The target is a bacterial tRNA-specific adenosine deaminase.

Target sequence: MLTDDDKRLMRVAYQEAKAGFDEGGCPIGSVLARNGTIISQGRNQRVQQGDPIAHGEMDALRKAGRQKTYRDTVLYTTLSPCMMCAGTIVQFGIPRVVIGDTKNFGGNEDFLRDRGVEVVLAEDPDCIALMRRFVTEQPELWAEDIAD

Starting minibinder sequence: NEKKEKFEKALNKFAKIAKKEFEKFLEEKKENGEKIDPQEKFRLIYKLIRYIYREAKKYIEKNVDDPELKKYQIKQTFKAREEFFDELQ

The predicted pose of the binder on its target:
């Protein structure tokens, strides 16, 4: 169930995605939060920085720096996480993830749930629409992210 | 006009080929009693969108001297890819 904090924080993740889109990159944004307070936020930097593992989730986690624990955090991300990011969520024990868009990409939700992660599907129309534009307008660039 | 009609015909052919390939994938999964892995599905969808994009691009690049026709063709190609994606959701 989406809380008021979830809706607000997804807006922040969306703005990161929009900034990434405007930069010519993959429009995927993420926010790491604790008790409704932002610890960090980031966006996919693969194109912008030439960094193949700098997905939105990874960028947000890097910017959060060292944390004593992640077990009291929530990760907000505009697109369903890839296997790399899903594994990272599990490894750090992040207990809850809120996903903006599973219409354009998905498939690791059950992997997360099977390992004790609460998965909340926001299905945010703005996240879905922005990603849809990207995959349609830049299909070769998107192919690089999904190792096709 | 004749050039626009010819391009739209080619574009519809590319989209039809892509749709047929996706339907074949679904039929094979059904025949084998296999669940559809969402990752496998999305990878195929995006491979087919790239197919439409690449074939249309080859066609568009032949119209170097007519920027208004090129603009039209690019717009129609985006539309075709969006329609393909929507039909599969």
């Amino acid at each position: 169930m989406l809380t008021d904090d979830d809706k607000r924080l997804m807006r922040v993740a969306y703005q990161e995605a929009k900034a990434g889109f405007d930069e010519g990159g993959c429009p995927i944004g993420s926010v790491l939060a604790r008790n409704g307070t932002i610890i960090s936020q980031g966006r996919n930097q693969r194109v912008q920085q030439g960094d193949p593992i700098a997905h939105g989730e990874m960028d947000a986690l890097r910017k959060a720096g060292r944390q004593k624990t992640y077990r009291d955090t929530v990760l907000y991300t505009t697109l369903s996480p890839c296997m790399m990011c899903a594994g990272t969520i599990v490894q750090f024990g992040i207990p809850r993830v809120v996903i903006g868009d599973t219409k354009n990409f998905g498939g690791n939700e059950d992997f997360l749930r099977d390992r004790g992660v609460e998965v909340v599907l926001a299905e945010d129309p703005d996240c879905i629409a922005l990603m849809r534009r990207f995959v349609t307008e830049q299909p070769e660039l998107w192919a690089e992210d999904i190792a096709d | 006009n004749e050039k626009k009609e010819k391009f739209e015909k080619a574009l519809n052919k590319f989209a039809k080929i892509a749709k047929k390939e996706f339907e074949k994938f679904l039929e094979e999964k059904k025949e084998n009693g296999e669940k559809i892995d969402p990752q496998e599905k999305f990878r195929l969808i995006y491979k087919l969108i790239r197919y439409i994009y690449r074939e249309a691009k080859k066609y568009i690049e032949k119209n170097v001297d007519d920027p208004e026709l090129k603009k039209y063709q690019i717009k129609q190609t985006f539309k075709a890819r969006e329609e393909f994606f929507d039909e599969l959701q």

All structures and changes in binding described here are computed predictions, not laboratory measurements.

The starting design serves as the template, meaning the best design so far. The first mutant combines F to D at position 42, R to A at 43 and R to K at 50, all in the binder's second helix, with F to L at 85 in its third. It is predicted to bind far worse. In the template, F42 lies against the target's K103–G106 loop, R43 hydrogen bonds to the backbone of target I146, R50 pairs with target D148, and F85 rests on target N104, R132 and V135. The mutant cannot be placed reliably. Exchanging a well-packed ring for a charge is a plausible cause, but any of the four mutations could contribute.

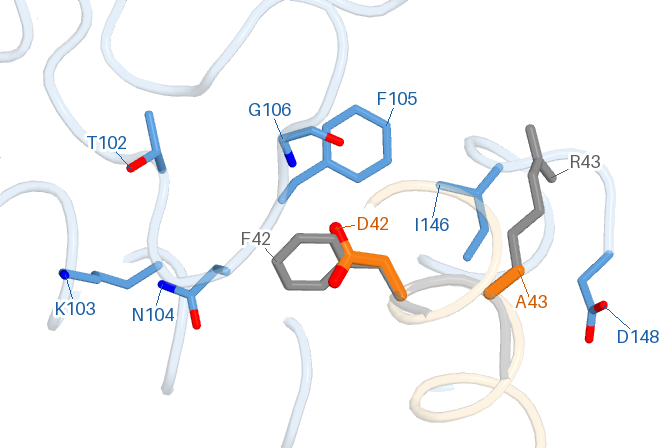
F to D at 42 and R to A at 43, overlaid on the template's pose near target T102–G106, I146 and D148, with old side chains gray, new ones orange and target residues blue. Only one of the repeated predictions is pictured each time, with dashes for its possible hydrogen bonds; the description keeps to bonds found in a majority of the models.

With R to K at position 54, in the second helix, the design is inferior by the score. R54 forms a salt bridge with target E140, whereas K54 keeps no stable contact. Both are positive, so the reach and broader hydrogen-bonding head of arginine probably matter.

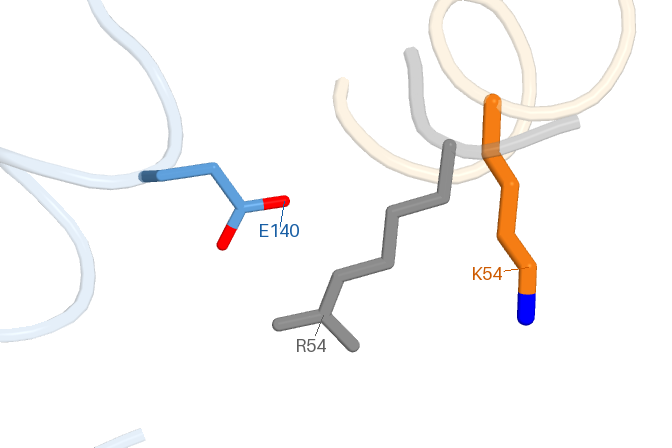
R to K at 54, with target E140.

F to Y at position 78, in the third helix, leaves predicted binding essentially unchanged, and the template stays. Either ring packs against target E137, and the added hydroxyl finds no new partner.

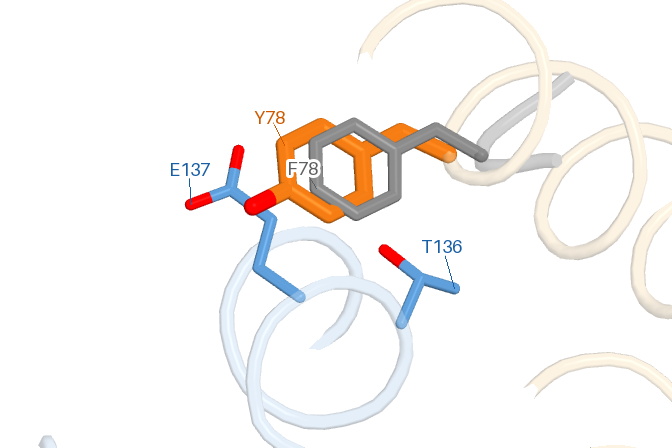
F to Y at 78, with target T136 and E137.

A mutant carrying R to K at position 43, K to R at 47, F to L at 85 and D to S at 86 is far inferior by the score. R47, in the second helix, gains a salt bridge to target D148, and binder E82 gains one to target R132. However, K43 loses the hydrogen bond to target I146, L85 retains only R132 of the ring's three partners, and S86 gives up the aspartate's salt bridge to R132. These losses appear to outweigh the gains.

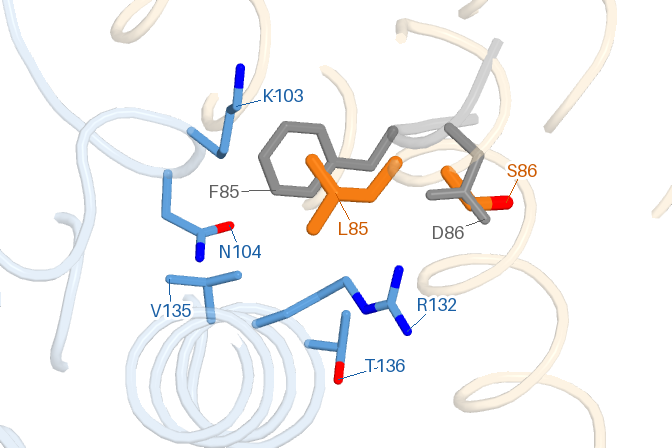
F to L at 85 and D to S at 86, with target K103, N104, R132, V135 and T136.

Combining K to R at position 47, I to V at 49, F to Y at 78 and E to S at 82 gives a design predicted to bind better, which becomes the template. R47 turns a marginal contact with target D148 into a salt bridge, and Y78 packs on target T136 as well as E137. V49, in the second helix, stays as peripheral as the isoleucine was. S82, in the third, only grazes T136, where the glutamate packed, and binder F85 slips off target V135. The new salt bridge is an appealing explanation, but no mutant isolates it.

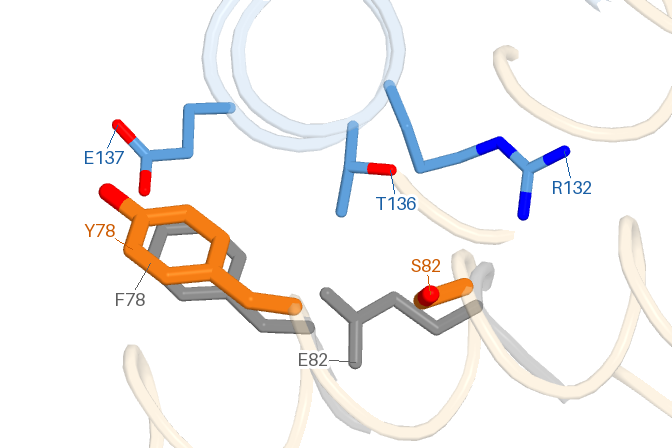
F to Y at 78 and E to S at 82, with target R132, T136 and E137.

The next mutant has F to I at position 42, Y to S at 46, Y to S at 53 and E to K at 83. Predicted binding is far worse, and no convincing complex emerges. Three rings leave the second helix together: F42 from the target's K103–G106 loop, Y46 from target V135, W142 and I146, and Y53 from target P139 and E140. Binder E83 had no lasting contact, so lost packing is the likelier cause.

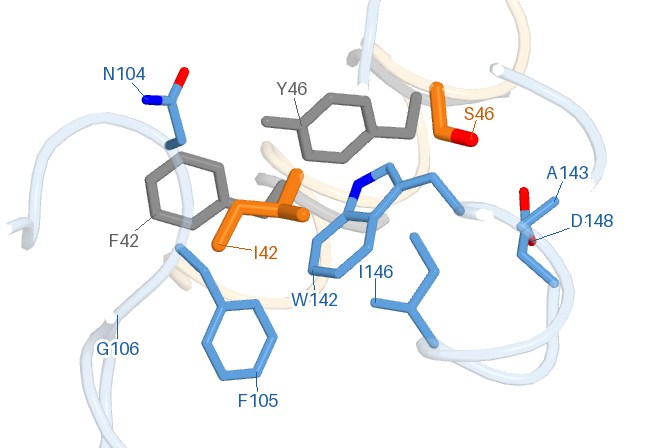
F to I at 42 and Y to S at 46, with target N104–G106, W142, A143, I146 and D148.

Y to R at position 46, F to M at 85, D to N at 86 and Q to L at 89 together make the design far inferior by the score. Its position on the target is uncertain. The mutations put a charge where Y46 met a largely nonpolar patch, and remove both the ring and the acid that engaged target R132. The binder's terminal Q89 only brushed target K103. Their separate effects are unknown.

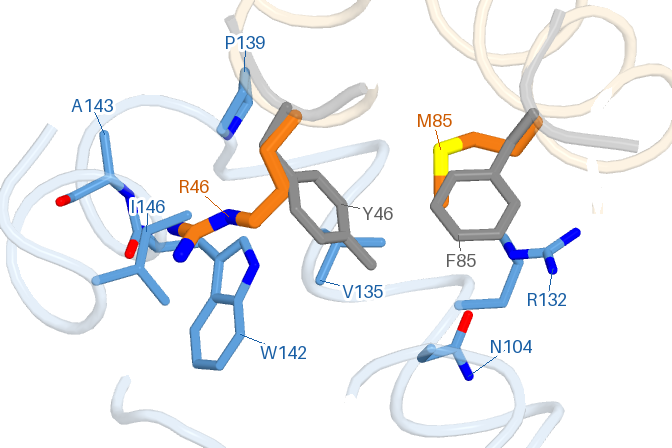
Y to R at 46 and F to M at 85, overlaid on the template's pose near target N104, R132, V135, W142 and I146.

R to I at position 50 is neutral by the score and is not kept. The arginine packs on target P139 and A143 and pairs with D148, while the isoleucine packs on P139 and E140. That salt bridge thus seems dispensable, perhaps because nonpolar packing compensates.

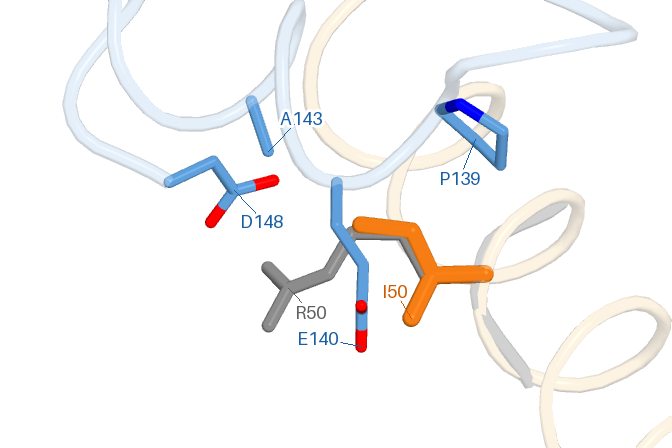
R to I at 50, with target P139, E140, A143 and D148.

P to V at position 38, in the second helix, makes no appreciable difference to predicted binding. Proline touches target G107 and valine adds G106, but the extra contact brings no evident benefit, and the template is retained.

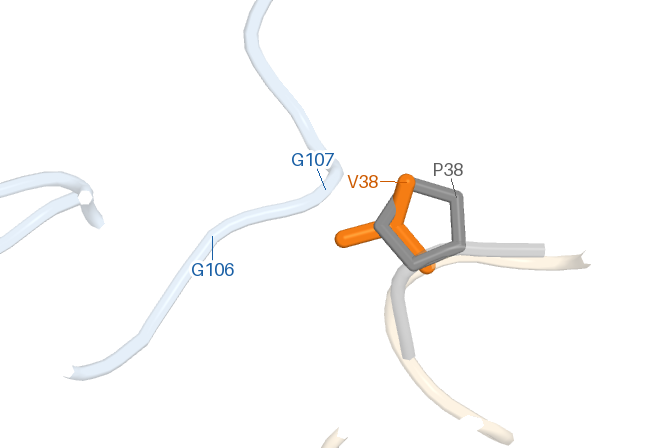
P to V at 38, with target G106 and G107.

When Y to S at position 53 is made alone, the design is predicted to bind worse. The tyrosine covers target P139 and E140, whereas serine hardly reaches P139. Aromatic rings stack well on proline, and the new contact that binder R81 makes with P139 apparently cannot substitute.

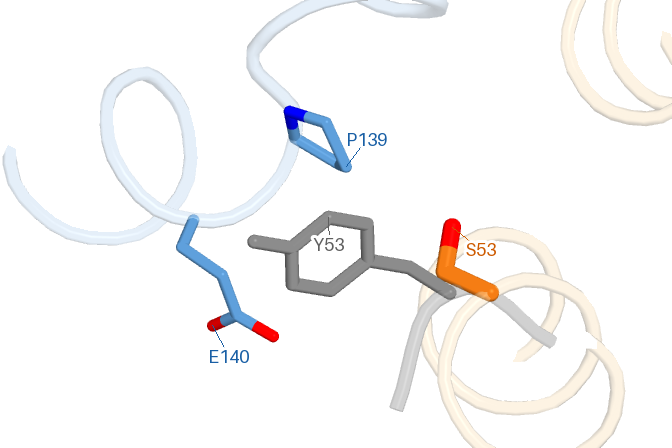
Y to S at 53, with target P139 and E140.

Four mutations in the second helix, Q to R at position 39, R to H at 47, V to D at 49 and R to K at 50, yield a mutant inferior by the score. Q39 packs on target F105 and hydrogen bonds to the backbone of G106, but R39 only skims that region. H47 replaces a salt bridge to target D148 with a hydrogen bond, while K50 keeps its own salt bridge there. D49 places a charge near target V135 and P139, and binder Y53 loses contact with target E140. The cost cannot be assigned to any one change.

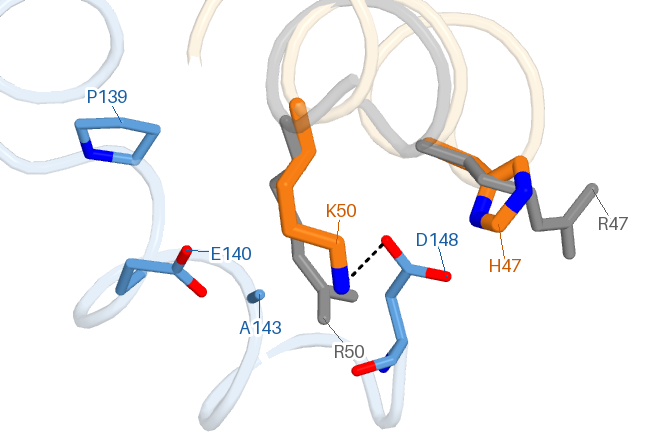
R to K at 50 and R to H at 47, with target P139, E140, A143 and D148.

Y to H at position 53 is predicted to bind far worse. Histidine still packs on target P139 but no longer on E140. A smaller, more polar ring may suit this surface poorly, although the contacts do not explain why it fares worse than serine.

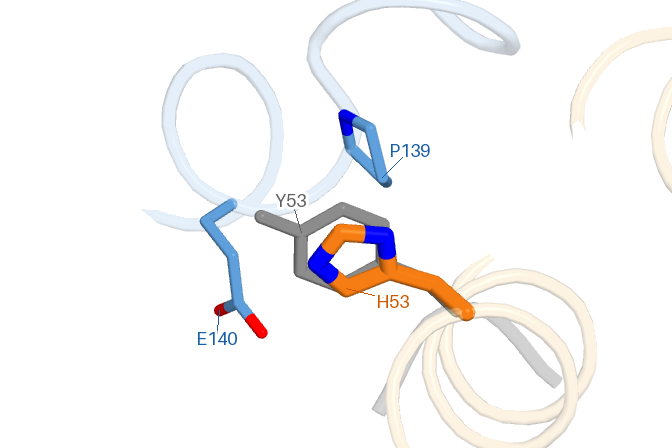
Y to H at 53, with target P139 and E140.

With F to K at position 42, Y to M at 53, F to L at 85 and D to L at 86, the mutant is far inferior by the score. No dependable binding mode is found. The rings facing target K103–G106, P139 and R132 are all gone, as is the salt bridge to R132, so several supports probably fail at once.

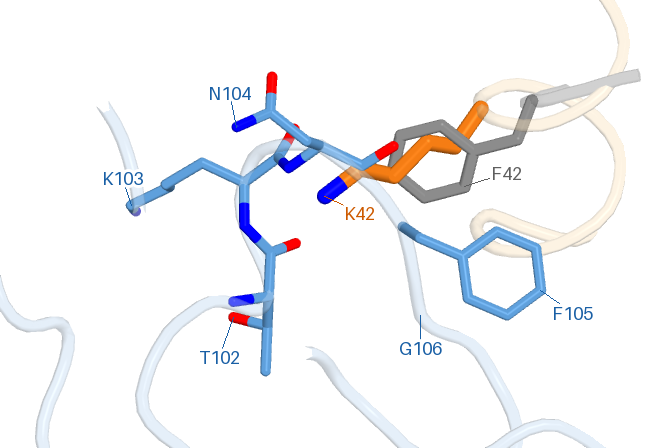
F to K at 42, overlaid on the template's pose beside target T102–G106.

Another mutant joins F to I at position 42, R to Q at 50, R to V at 54 and D to S at 86. It is predicted to bind far worse, with no well-defined placement. The binder loses its salt bridges from these positions to target D148, E140 and R132, and a branched isoleucine may not cover the target's K103–G106 loop as a flat ring does.

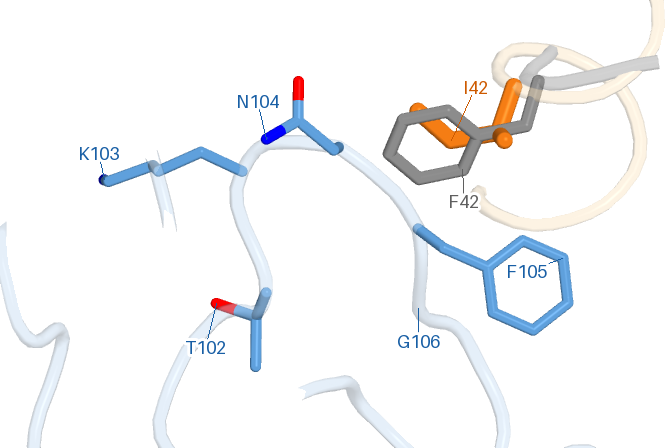
F to I at 42, overlaid on the template's pose beside target T102–G106.

D to E at position 86 proves inferior by the score. Both acids form a salt bridge with target R132, so the contacts offer no explanation. The longer, more flexible glutamate may simply fit the spacing less well.

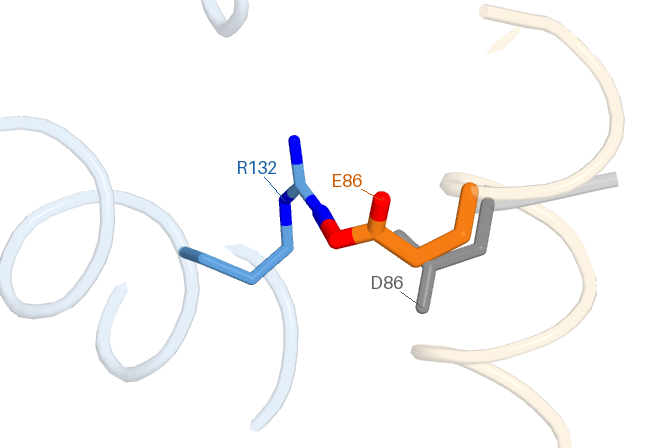
D to E at 86, with target R132.

For R to V at position 50, predicted binding is about level with the template, which stands. Like isoleucine, valine packs on target P139 and E140. Binder R43 and R47 now touch target A147, and neither position 47 nor 50 retains a salt bridge to target D148, which suggests that pairing with this acid is optional.

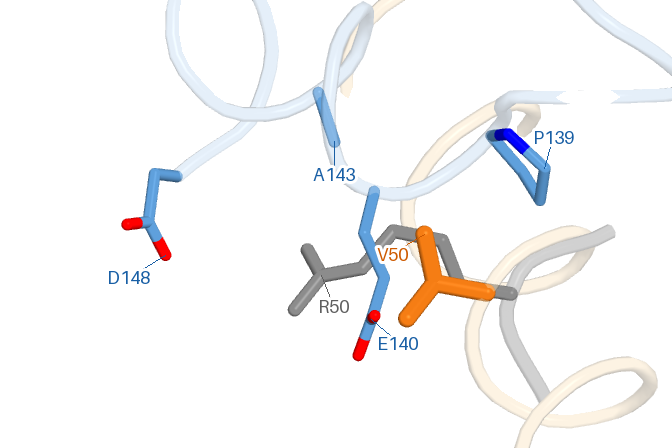
R to V at 50, with target P139, E140, A143 and D148.

R to L at position 81, in the third helix, is far superior by the score, and this mutant becomes the template. The arginine packs on target T136 and hydrogen bonds to its backbone, while leucine keeps only the packing. Binder S82 gains a hydrogen bond to target R132, and binder Y53 loses its contact with target E140. A compact nonpolar side chain may be cheaper to bury against T136 than a charged one, and may let the helix settle more favorably.

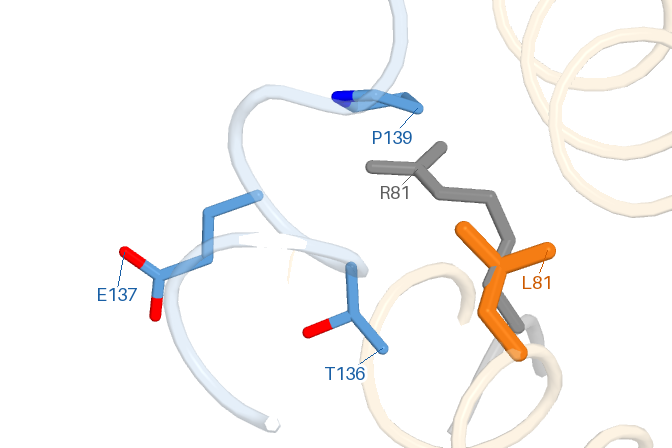
R to L at 81, with target T136, E137 and P139.

F to A at position 42, R to M at 47, Y to W at 53 and R to M at 54 produce a mutant predicted to bind far worse. The model cannot settle on a complex. Alanine is too small to replace the ring on the target's K103–G106 loop, methionines cannot form salt bridges with target D148 and E140, and tryptophan brings extra bulk to target P139. Any of these could be responsible.

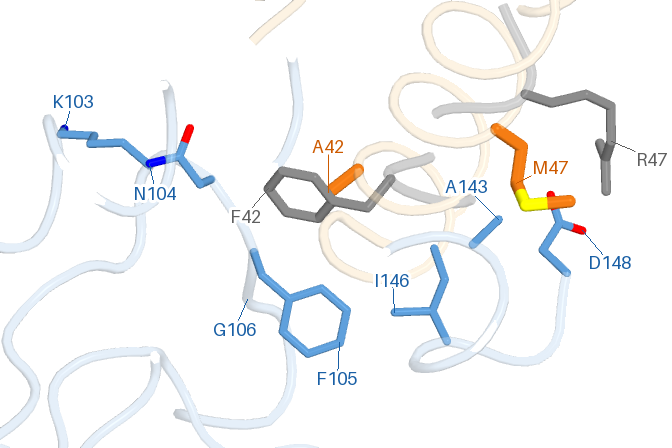
F to A at 42 and R to M at 47, overlaid on the template's pose near target K103–G106, A143, I146 and D148.

On its own, Y to S at position 46 is comparable to the template by the score and is not adopted. The tyrosine hydrogen bonds to the backbone of target N104 and packs on V135, W142 and I146, while serine makes only glancing contacts. New packing of binder F85 on target V135, and of binder R43 and R47 on target D148, may compensate. A residue with many contacts is not necessarily indispensable.

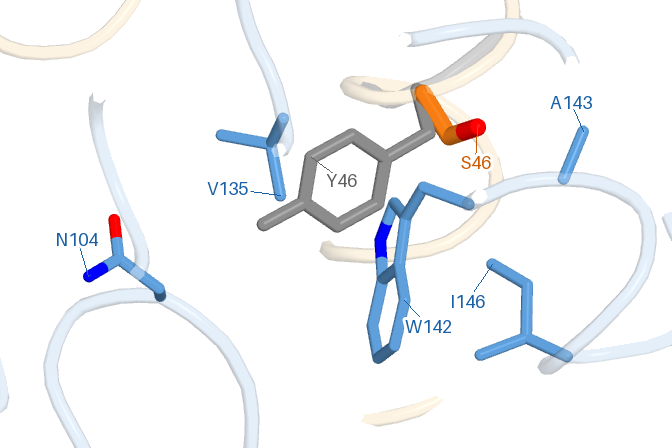
Y to S at 46, with target N104, V135, W142, A143 and I146.

The best design overall carries K to R at position 47, I to V at 49, F to Y at 78, R to L at 81 and E to S at 82. It has a confidently modelled interface and is predicted to bind far better than the start.

Final sequence: NEKKEKFEKALNKFAKIAKKEFEKFLEEKKENGEKIDPQEKFRLIYRLVRYIYREAKKYIEKNVDDPELKKYQIKQTYKALSEFFDELQ

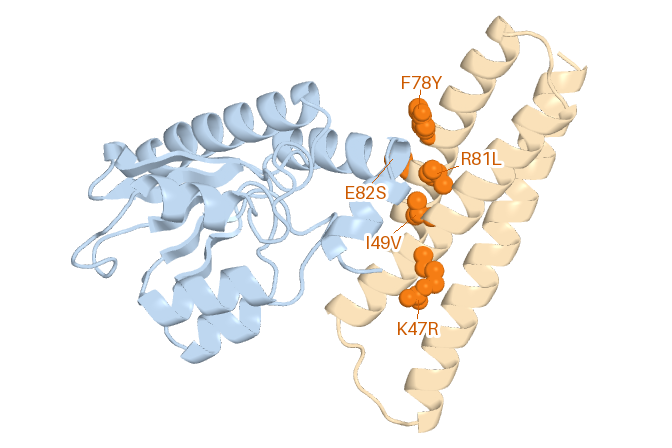
The final complex, with the target pale blue, the binder pale orange and side chains that differ from the start as orange spheres.

The predictions favor a binder whose second and third helices span the target's K103–G107 loop and its R132–D148 stretch. Single mutations give the firmest guidance: leucine rather than arginine at 81 against target T136, tyrosine rather than serine or histidine at 53 over P139, arginine rather than lysine at 54 for E140, and aspartate rather than glutamate at 86 for R132. Phenylalanines at 42, on the loop, and at 85, beside R132, also look worth keeping. Every mutant lacking either is predicted to bind far worse, though neither is changed alone.

Arginine at 47 and serine at 82 belong to a favorable combination, without individual proof. There is latitude for valine at 38, serine at 46, isoleucine or valine at 50, and either phenylalanine or tyrosine at 78. The predictions argue against stripping several rings or salt bridges at once, and against assuming that a side chain of the same charge will serve equally well.